Here is our target, the UPF0102 protein GX635_07550 from Synergistales: MTAEHLLTGRRGEELAEAHLRAVGWTILERNVSFRGGELDIVARDGNELVVVEVRTRAPGWMQSGEESVGPRKIRRLVRTGMKYMDSRKWDGPWRIDVVAVTLPENGDAHIERFEDITAGGNFA

And here is the 82-residue minibinder we start from: DDDDVVVLDFEPGMTVEDAEEEFERAFGRPPAPAVRERLERLARVLENSGPVRMYFARMDARLIDIAMVAALDRVIARLRAQ

In silico complex, binder last:
């Protein structure tokens, strides 16, 4: 893990956060740590809390044939999200989204959001 | 230990009975009628899509049916929009 790699990750998370604010979400917390996992962003979209996993991609990287988020990561996000909701006494609906940030060599970053990667299954 | 995340797998070609069995495997009981209705709709929509994997955090047994109805409605709507 190089210093450049770590800075790229921070840049991606900053861009994701800015994007979420721009679409009207309230950012509640960033980089929340629990035993066994970390949540990148927790936000509020209306009456629902959203755990946002941020994925940063460099330009020119081929993603074909590689899975974006695999089952082990999804399980970990669900477990960590559950710990978060319990710790904050949230008993309402919540979901997990992925925000993929593609950083350009030139120009603006490209941001894609994949809604509800657990297919709707998470309630506290 | 690994019981705190429940995973359900639904594949094209499943009957509603197959989907009910998957629910029972995951939660240890048959689905309530409202859930069964959604599983039947899911089975029909899956004919024109790929398999669906759903992940649920372990929750109070009373909430399972409510959560499943909400989740299935969202999945079905997404698949039909494709």
């Amino acid at each position: 893990m190089t210093a450049e790699h770590l800075l790229t990750g921070r840049r991606g998370e900053e861009l994701a956060e800015a994007h979420l604010r721009a679409v009207g979400w309230t950012i509640l917390e960033r980089n929340v740590s629990f035993r066994g996992g970390e949540l990148d962003i927790v936000a509020r979209d209306g009456n629902e809390l959203v755990v946002v996993e941020v994925r940063t991609r460099a330009p020119g990287w081929m993603q074909s044939g590689e899975e974006s988020v695999g089952p082990r990561k999804i399980r970990r996000l669900v477990r960590t999200g559950m710990k978060y909701m319990d710790s904050r006494k949230w008993d309402g609906p919540w979901r997990i989204d992925v925000v993929a940030v593609t950083l350009p060599e030139n120009g603006d970053a490209h941001i894609e959001r994949f809604e509800d990667i657990t297919a709707g299954g998470n309630f506290a | 230990d690994d019981d705190d995340v429940v995973v359900l797998d639904f594949e094209p070609g499943m009957t509603v009975e197959d989907a009910e069995e998957e629910f029972e495997r995951a939660f240890g009981r048959p689905p309530a009628p409202a859930v069964r209705e959604r599983l039947e709709r899911l089975a029909r929509v899956l004919e024109n899509s790929g398999p669906v994997r759903m992940y649920f955090a372990r929750m109070d047994a009373r909430l399972i049916d409510i959560a499943m109805v909400a989740a299935l409605d969202r999945v079905i709507a997404r698949l039909r929009a494709q």

Every structure and effect I describe comes from computer prediction of the interface, not from measurement.

Let's look at the site. On one side, a target helix presents Ile74, Arg75, Val78, Arg79 and Met82. The binder sets Val5, Tyr55 and Ala57 against it, and its Asp4 forms a salt bridge with target Arg79. On the other side runs the target's C-terminal stretch, from Asp116 to Phe123. The binder's second strand lies along it, and so does its third helix, where Arg74 and Arg78 pair with target Asp116. Each mutant is made from, and compared with, the best design so far, which I'll call the current lead.

If the binder takes on Y55T, its engagement with the target is predicted to suffer. Tyr55, on the second strand, rests against target Ile74, Arg75 and Thr118, and shares a backbone hydrogen bond with Thr118. With threonine, no reliable bound structure emerges. Threonine keeps a hydroxyl, but it is probably too short to cover the same surface.

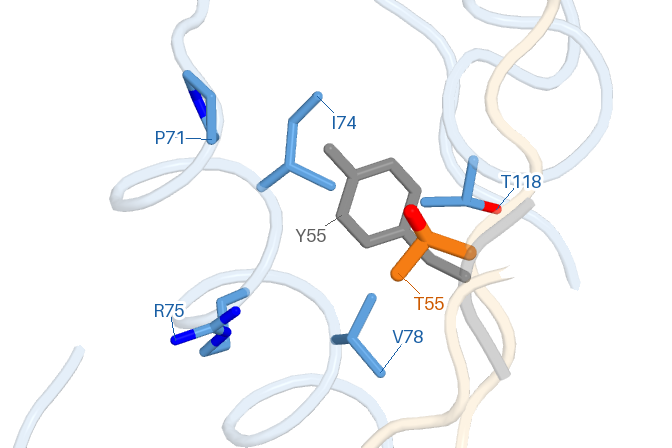
Y55T near target Pro71, Ile74, Arg75, Val78 and Thr118, with the old side chain gray, the new one orange and target residues blue. Throughout, dashed lines are the polar contacts of just the one model drawn; only those that persist from model to model count as bonds in the text.

The Y55V mutant is expected to associate less readily than the current lead. Valine is hydrophobic and well suited to strands, yet the binder's placement becomes uncertain. That suggests a small greasy group cannot replace a ring reaching from the target helix to Thr118.

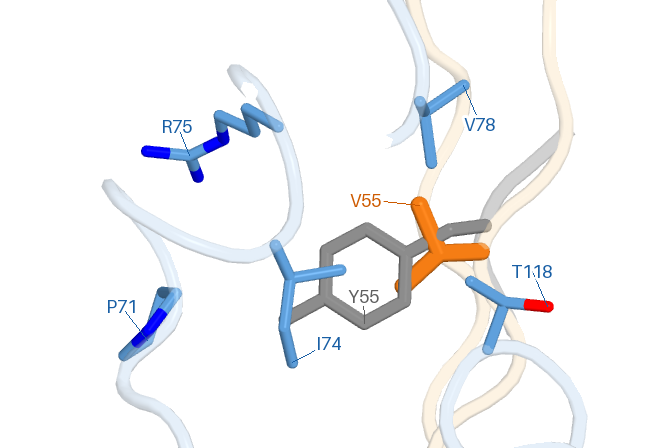
Y55V beside target Pro71, Ile74, Arg75, Val78 and Thr118.

Introduced into this binder, Y55R is a predicted setback for binding. Again we have no dependable complex. Arginine has the length, but it lacks the aromatic ring and would bring positive charge near target Arg75. I infer that the broad ring is what suits this spot, and Tyr55 stays.

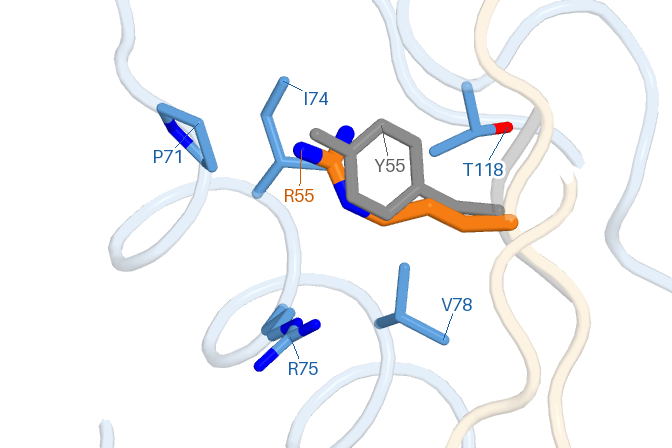
Y55R, overlaid on the earlier pose, with target Pro71, Ile74, Arg75, Val78 and Thr118.

When V75L is introduced, modelled binding improves. Val75, in the binder's third helix, sits against target Ala119, while the longer leucine only grazes Ala119 and Gly120. But the binder shifts. Its Arg53 gains a backbone-to-backbone hydrogen bond with target Gly120, its Arg74 settles against target Asp116, and its Arg78 bonds to the backbone of target Ala119. The benefit seems to come from this reseating along the loop. This mutant becomes the current lead.

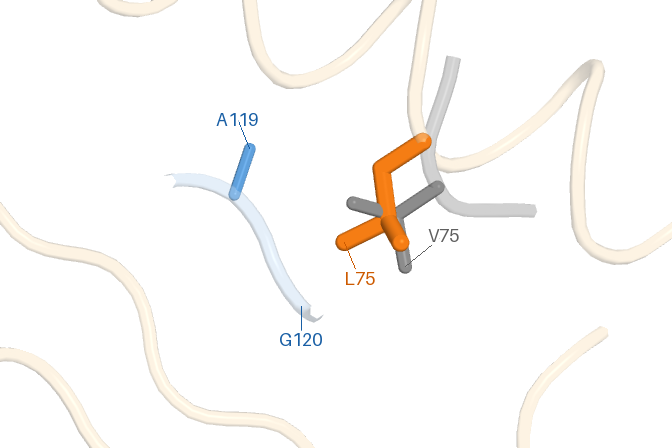
V75L next to target Ala119 and Gly120.

If the lead takes on M54G, we expect its engagement to be severely impaired. Met54, on the second strand, lies against target Ala119. With glycine, the binder finds no convincing position. Removing the side chain presumably sacrifices that packing and loosens a strand whose backbone bonds to the target on either side.

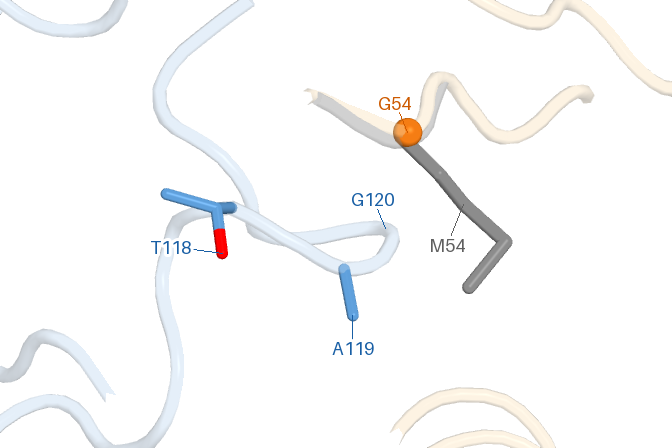
M54G, superimposed on the earlier pose, with target Thr118, Ala119 and Gly120.

The M54Y mutant is predicted to associate far less readily than the current lead. Its bound arrangement is uncertain, so we cannot say what becomes of the contact with target Ala119. A rigid, bulky ring may not fit where flexible methionine does.

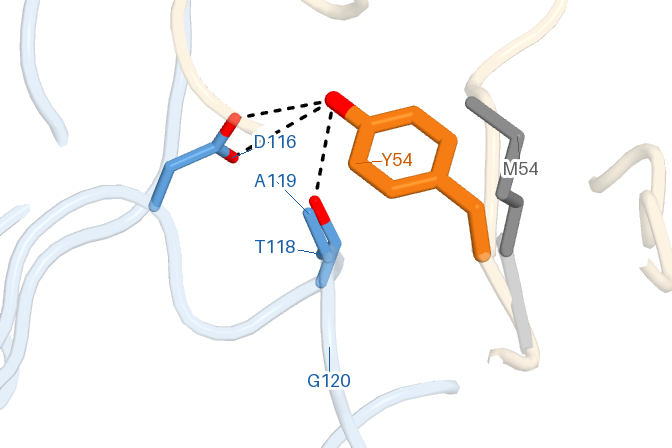
M54Y with target Asp116, Thr118, Ala119 and Gly120.

At the same position, M54V is a large setback for computed binding. Here too, no trustworthy complex forms. Valine is hydrophobic, but it is shorter and branches right beside the backbone, so reach and shape probably matter for meeting target Ala119. The lead keeps Met54.

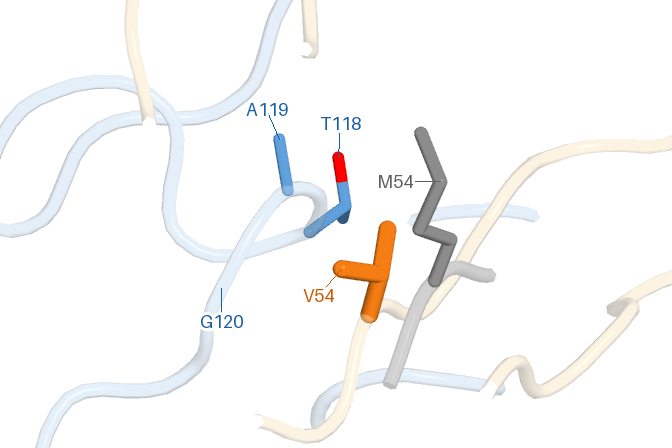
M54V alongside target Thr118, Ala119 and Gly120.

When F56Q goes into the current lead, predicted binding improves. By now Phe56, on the second strand, only brushes target Val78, and glutamine does the same. Elsewhere, binder Arg74 comes to rest on target Arg95, and binder Arg78 gains a hydrogen bond to the backbone of target Asp116. Perhaps the ring was contributing little, and a flexible polar side chain lets the binder settle better. We carry F56Q forward with V75L.

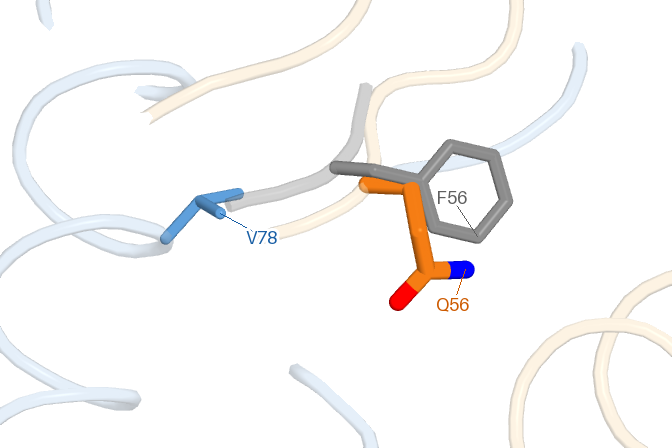
F56Q near target Val78.

Give the binder V5K, and its engagement is predicted to fall sharply. Val5, on the first strand, nestles against target Arg75 and Val78. With lysine, the binder cannot be placed with confidence. The likely trouble is that we trade compact hydrophobic packing for a positive charge, beside a target helix already carrying Arg75 and Arg79. Val5 stays.

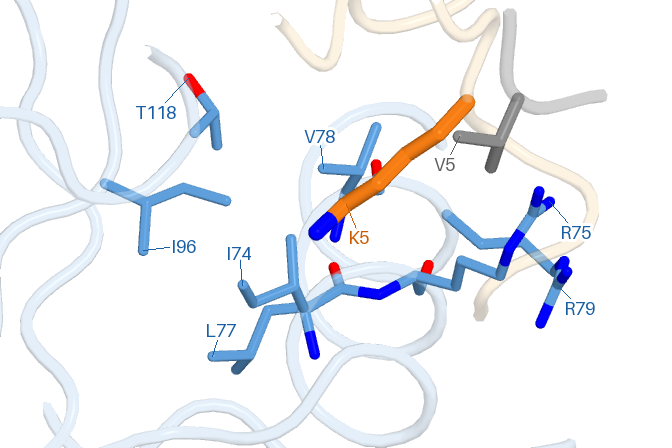
V5K, laid onto the earlier pose, with target residues including Ile74, Arg75, Val78 and Arg79.

The mutant combining D1E and D4Q is expected to associate far less readily than the current lead. Both aspartates, in the binder's N-terminal loop, lightly touch target Arg79. Glu1 keeps that touch, while Gln4 makes no consistent contact. Losing negative charge near a basic helix could explain the drop, but we cannot separate the two mutations, and neither is kept.

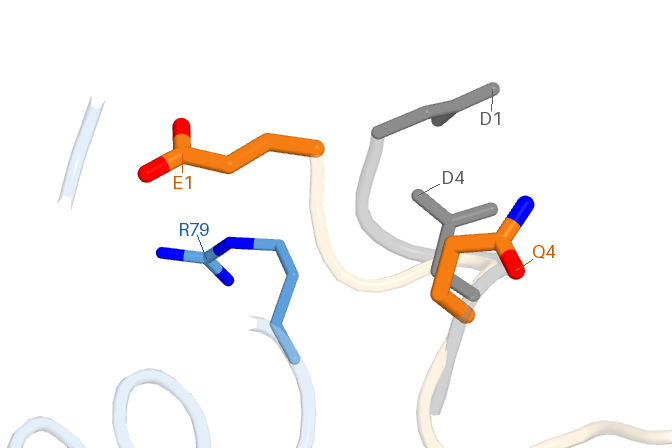
D1E and D4Q with target Arg79.

Introduced into this binder, E21A is a major predicted setback. Position 21 lies in the first helix, and neither glutamate nor alanine holds any contact with the target. Even so, the binder shifts, and its Arg78 loses the hydrogen bond to the backbone of target Asp116. The effect looks indirect, and the contacts don't tell us how it arises. We keep Glu21.

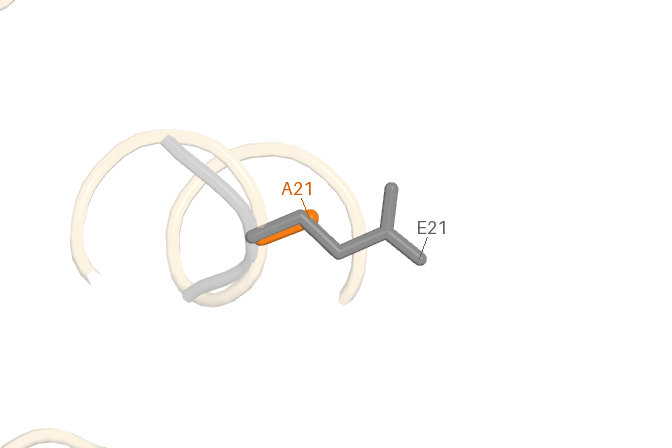
E21A, with the old binder laid onto the new pose and no target residue close enough to draw.

When R53N is introduced, modelled binding is greatly weakened. Binder Arg53, on the second strand, shares a backbone hydrogen bond with target Gly120, and the mutant has no well-defined bound position. Asparagine could make that bond in principle, but it is less comfortable in strands and may disturb the geometry. The lost charge could matter too. Arg53 remains.

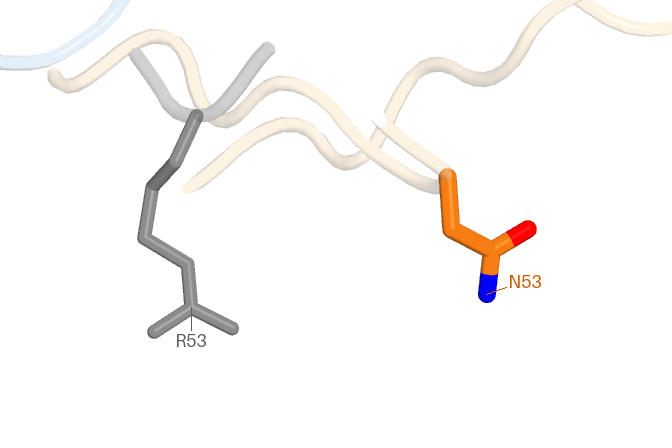
R53N, overlaid on the earlier pose, with no target residue near enough to show.

If the binder takes on D65A and A67Q together, its engagement is predicted to be greatly enhanced. In the current lead, neither of these third-helix positions has a lasting target contact. Ala65 still has none, but Gln67 lies against target Trp94 and hydrogen-bonds to its backbone, while binder Ile66 gains packing against target Gly92 and Pro93. Glutamine's reach and amide group offer a plausible explanation, although D65A may contribute as well. Both mutations join the lead.

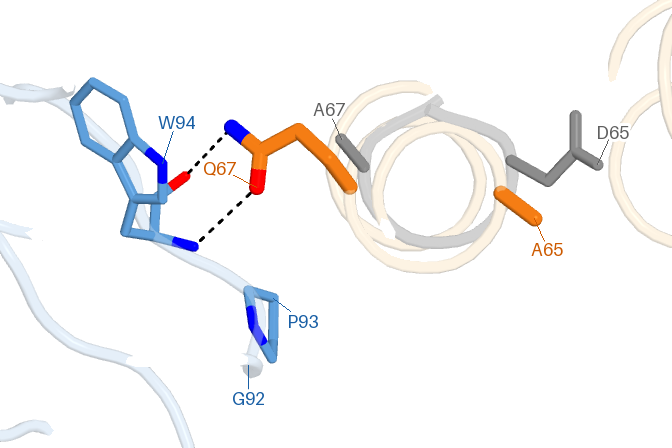
D65A and A67Q with target Gly92, Pro93 and Trp94.

The mutant carrying Q67M and A70Q is computed to associate far less readily than this new lead. Met67 still meets target Trp94, but the hydrogen bond is gone. Along the same helix, Ala70 only skims target Glu48 and Pro93, whereas Gln70 presses on Pro93. The binder shifts: its Val5 leaves target Arg75, and target Asp91 loses its salt bridge with binder Arg62 and its packing with binder Leu63. The missing amide at 67, the added bulk at 70, or both could be responsible. We keep neither mutation.

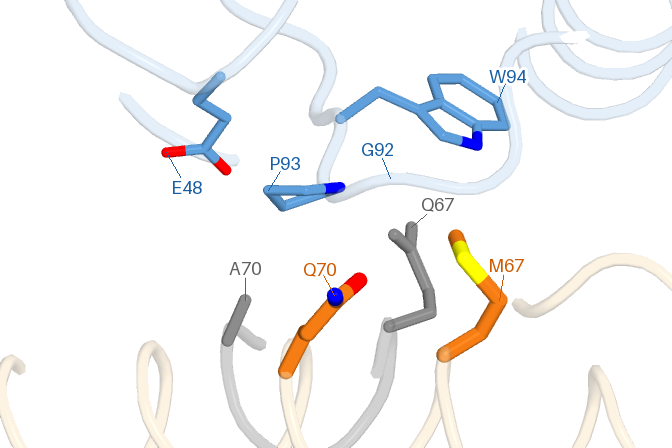
Q67M and A70Q beside target Glu48, Gly92, Pro93 and Trp94.

In this binder, V7M is a neutral change for predicted binding. Valine and methionine at this first-strand position both just graze target Arg75. Binder Tyr55 loses its packing against target Thr118, at no evident net cost. Position 7 appears peripheral, and the lead is unchanged.

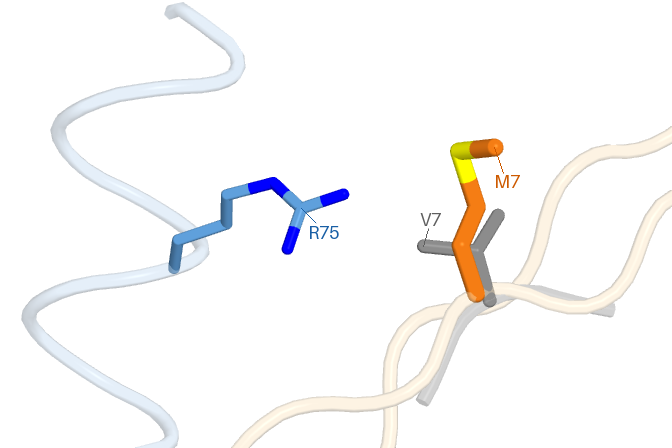
V7M near target Arg75.

When V7M and V52T are introduced together, expected binding is much weaker. Binder Val7 skims target Arg75, and Val52, on the second strand, lies against target Gly120. The double mutant yields no reliable complex. Since V7M alone is neutral, suspicion falls on V52T, by itself or in combination. Threonine has roughly valine's shape but swaps a methyl for a hydroxyl, which may be costly to bury. Neither mutation goes forward.

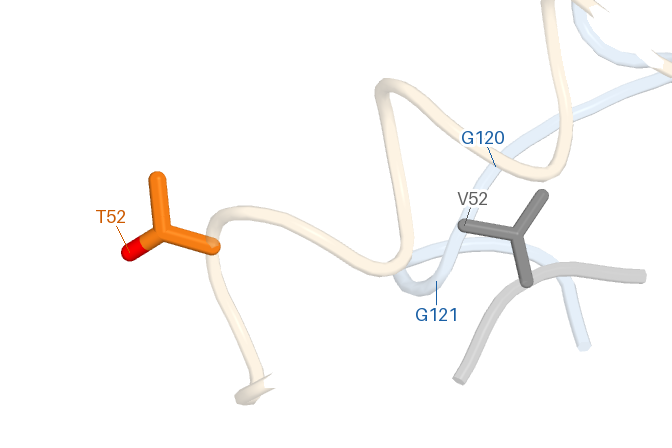
V52T from the double mutant, laid onto the earlier pose, with target Gly120 and Gly121.

If the binder takes on M54L, its engagement is predicted to be preserved. Leucine sits against target Ala119 just as methionine does. Set beside glycine, tyrosine and valine, this suggests that the position needs a medium-sized aliphatic side chain with enough reach. With nothing gained, the lead retains Met54.

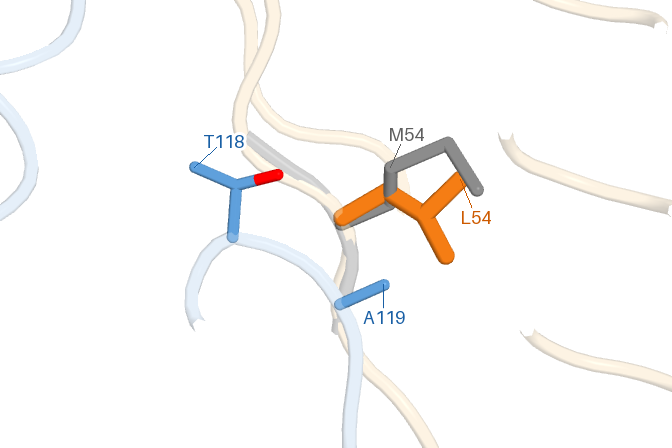
M54L beside target Thr118 and Ala119.

The M59F mutant is modelled as associating far less readily than the current lead. Met59, in a binder loop, makes only glancing contact with target Met82, and with phenylalanine the docking becomes uncertain. The ring might crowd the loop, but so light a contact doesn't explain so large a loss. Met59 stays.

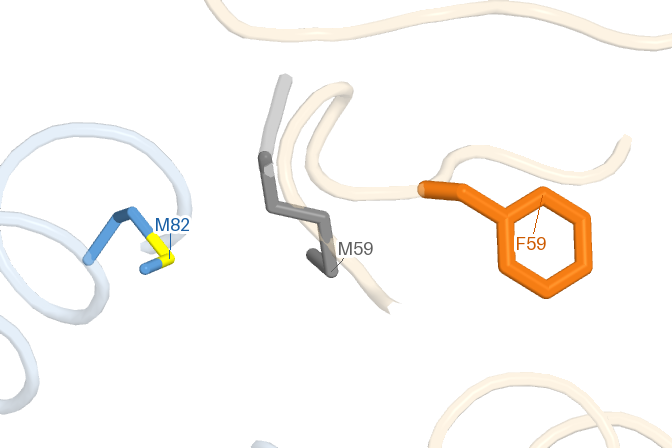
M59F, superimposed on the earlier pose, with target Met82.

Introduced together, V5W and Q56M are a large setback for predicted binding. Binder Val5 meets target Arg75, Val78 and Arg79, whereas tryptophan meets Ile74, Arg75 and Val78. Binder Gln56 brushes target Val78 and Thr118, and methionine only Val78. Elsewhere, the binder's Asp4 gains a salt bridge with target Arg79, and its Gln67 reaches target Gly92 and Pro93, but its Tyr55 comes off target Arg75. So new contacts need not mean a better design. Tryptophan may crowd Tyr55, or losing the polar Gln56 may hurt. Both mutations are left behind.

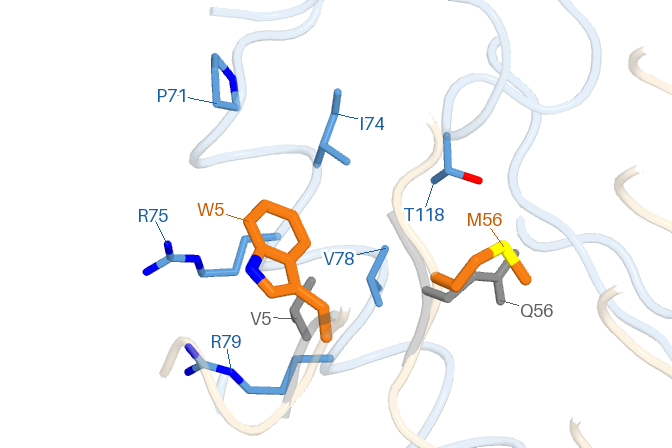
V5W and Q56M with target Pro71, Ile74, Arg75, Val78, Arg79 and Thr118.

The best design overall carries F56Q, D65A, A67Q and V75L, and is predicted to bind far better than the start.

Here is its sequence: DDDDVVVLDFEPGMTVEDAEEEFERAFGRPPAPAVRERLERLARVLENSGPVRMYQARMDARLIAIQMVAALDRLIARLRAQ

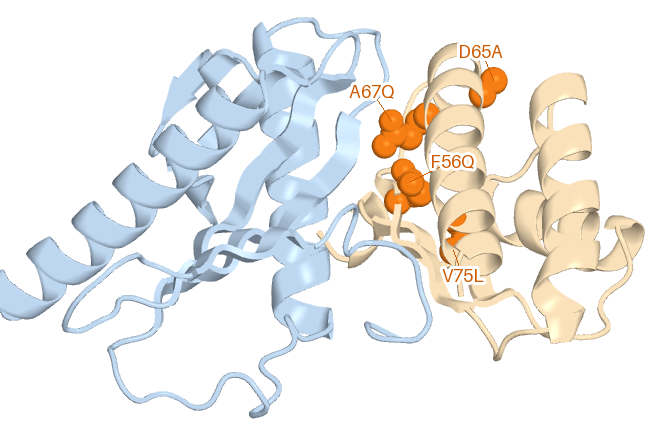
The whole final complex, with the target pale blue, the binder pale orange and side chains that differ from the start as orange spheres.

So what does this target want from a binder? The predictions favor a strand whose backbone, at Arg53 and Tyr55, bonds to target Gly120 and Thr118. On that strand they favor nonpolar Val52, methionine or leucine at 54, the aromatic ring of Tyr55, and glutamine over phenylalanine at 56. Against the basic target helix, they favor compact, hydrophobic Val5, probably with an acidic residue at 4.

The binder's third helix carries much of the rest. With leucine at 75, its Arg74 pairs with target Glu48 and Asp116, and its Arg78 bonds to the backbone of the loop around Asp116. Its Arg62, Leu63, Ile66 and Gln67 cover target Asp91 through Trp94, offering positive charge, hydrophobic packing and an amide.

The predictions argue against positive charge at binder positions 5 and 55, short side chains at 54 and 55, aromatic rings at 54 and 59, asparagine at 53, and probably a polar group at 52. They also favor keeping binder Glu21, a reminder that a residue can matter without touching the target.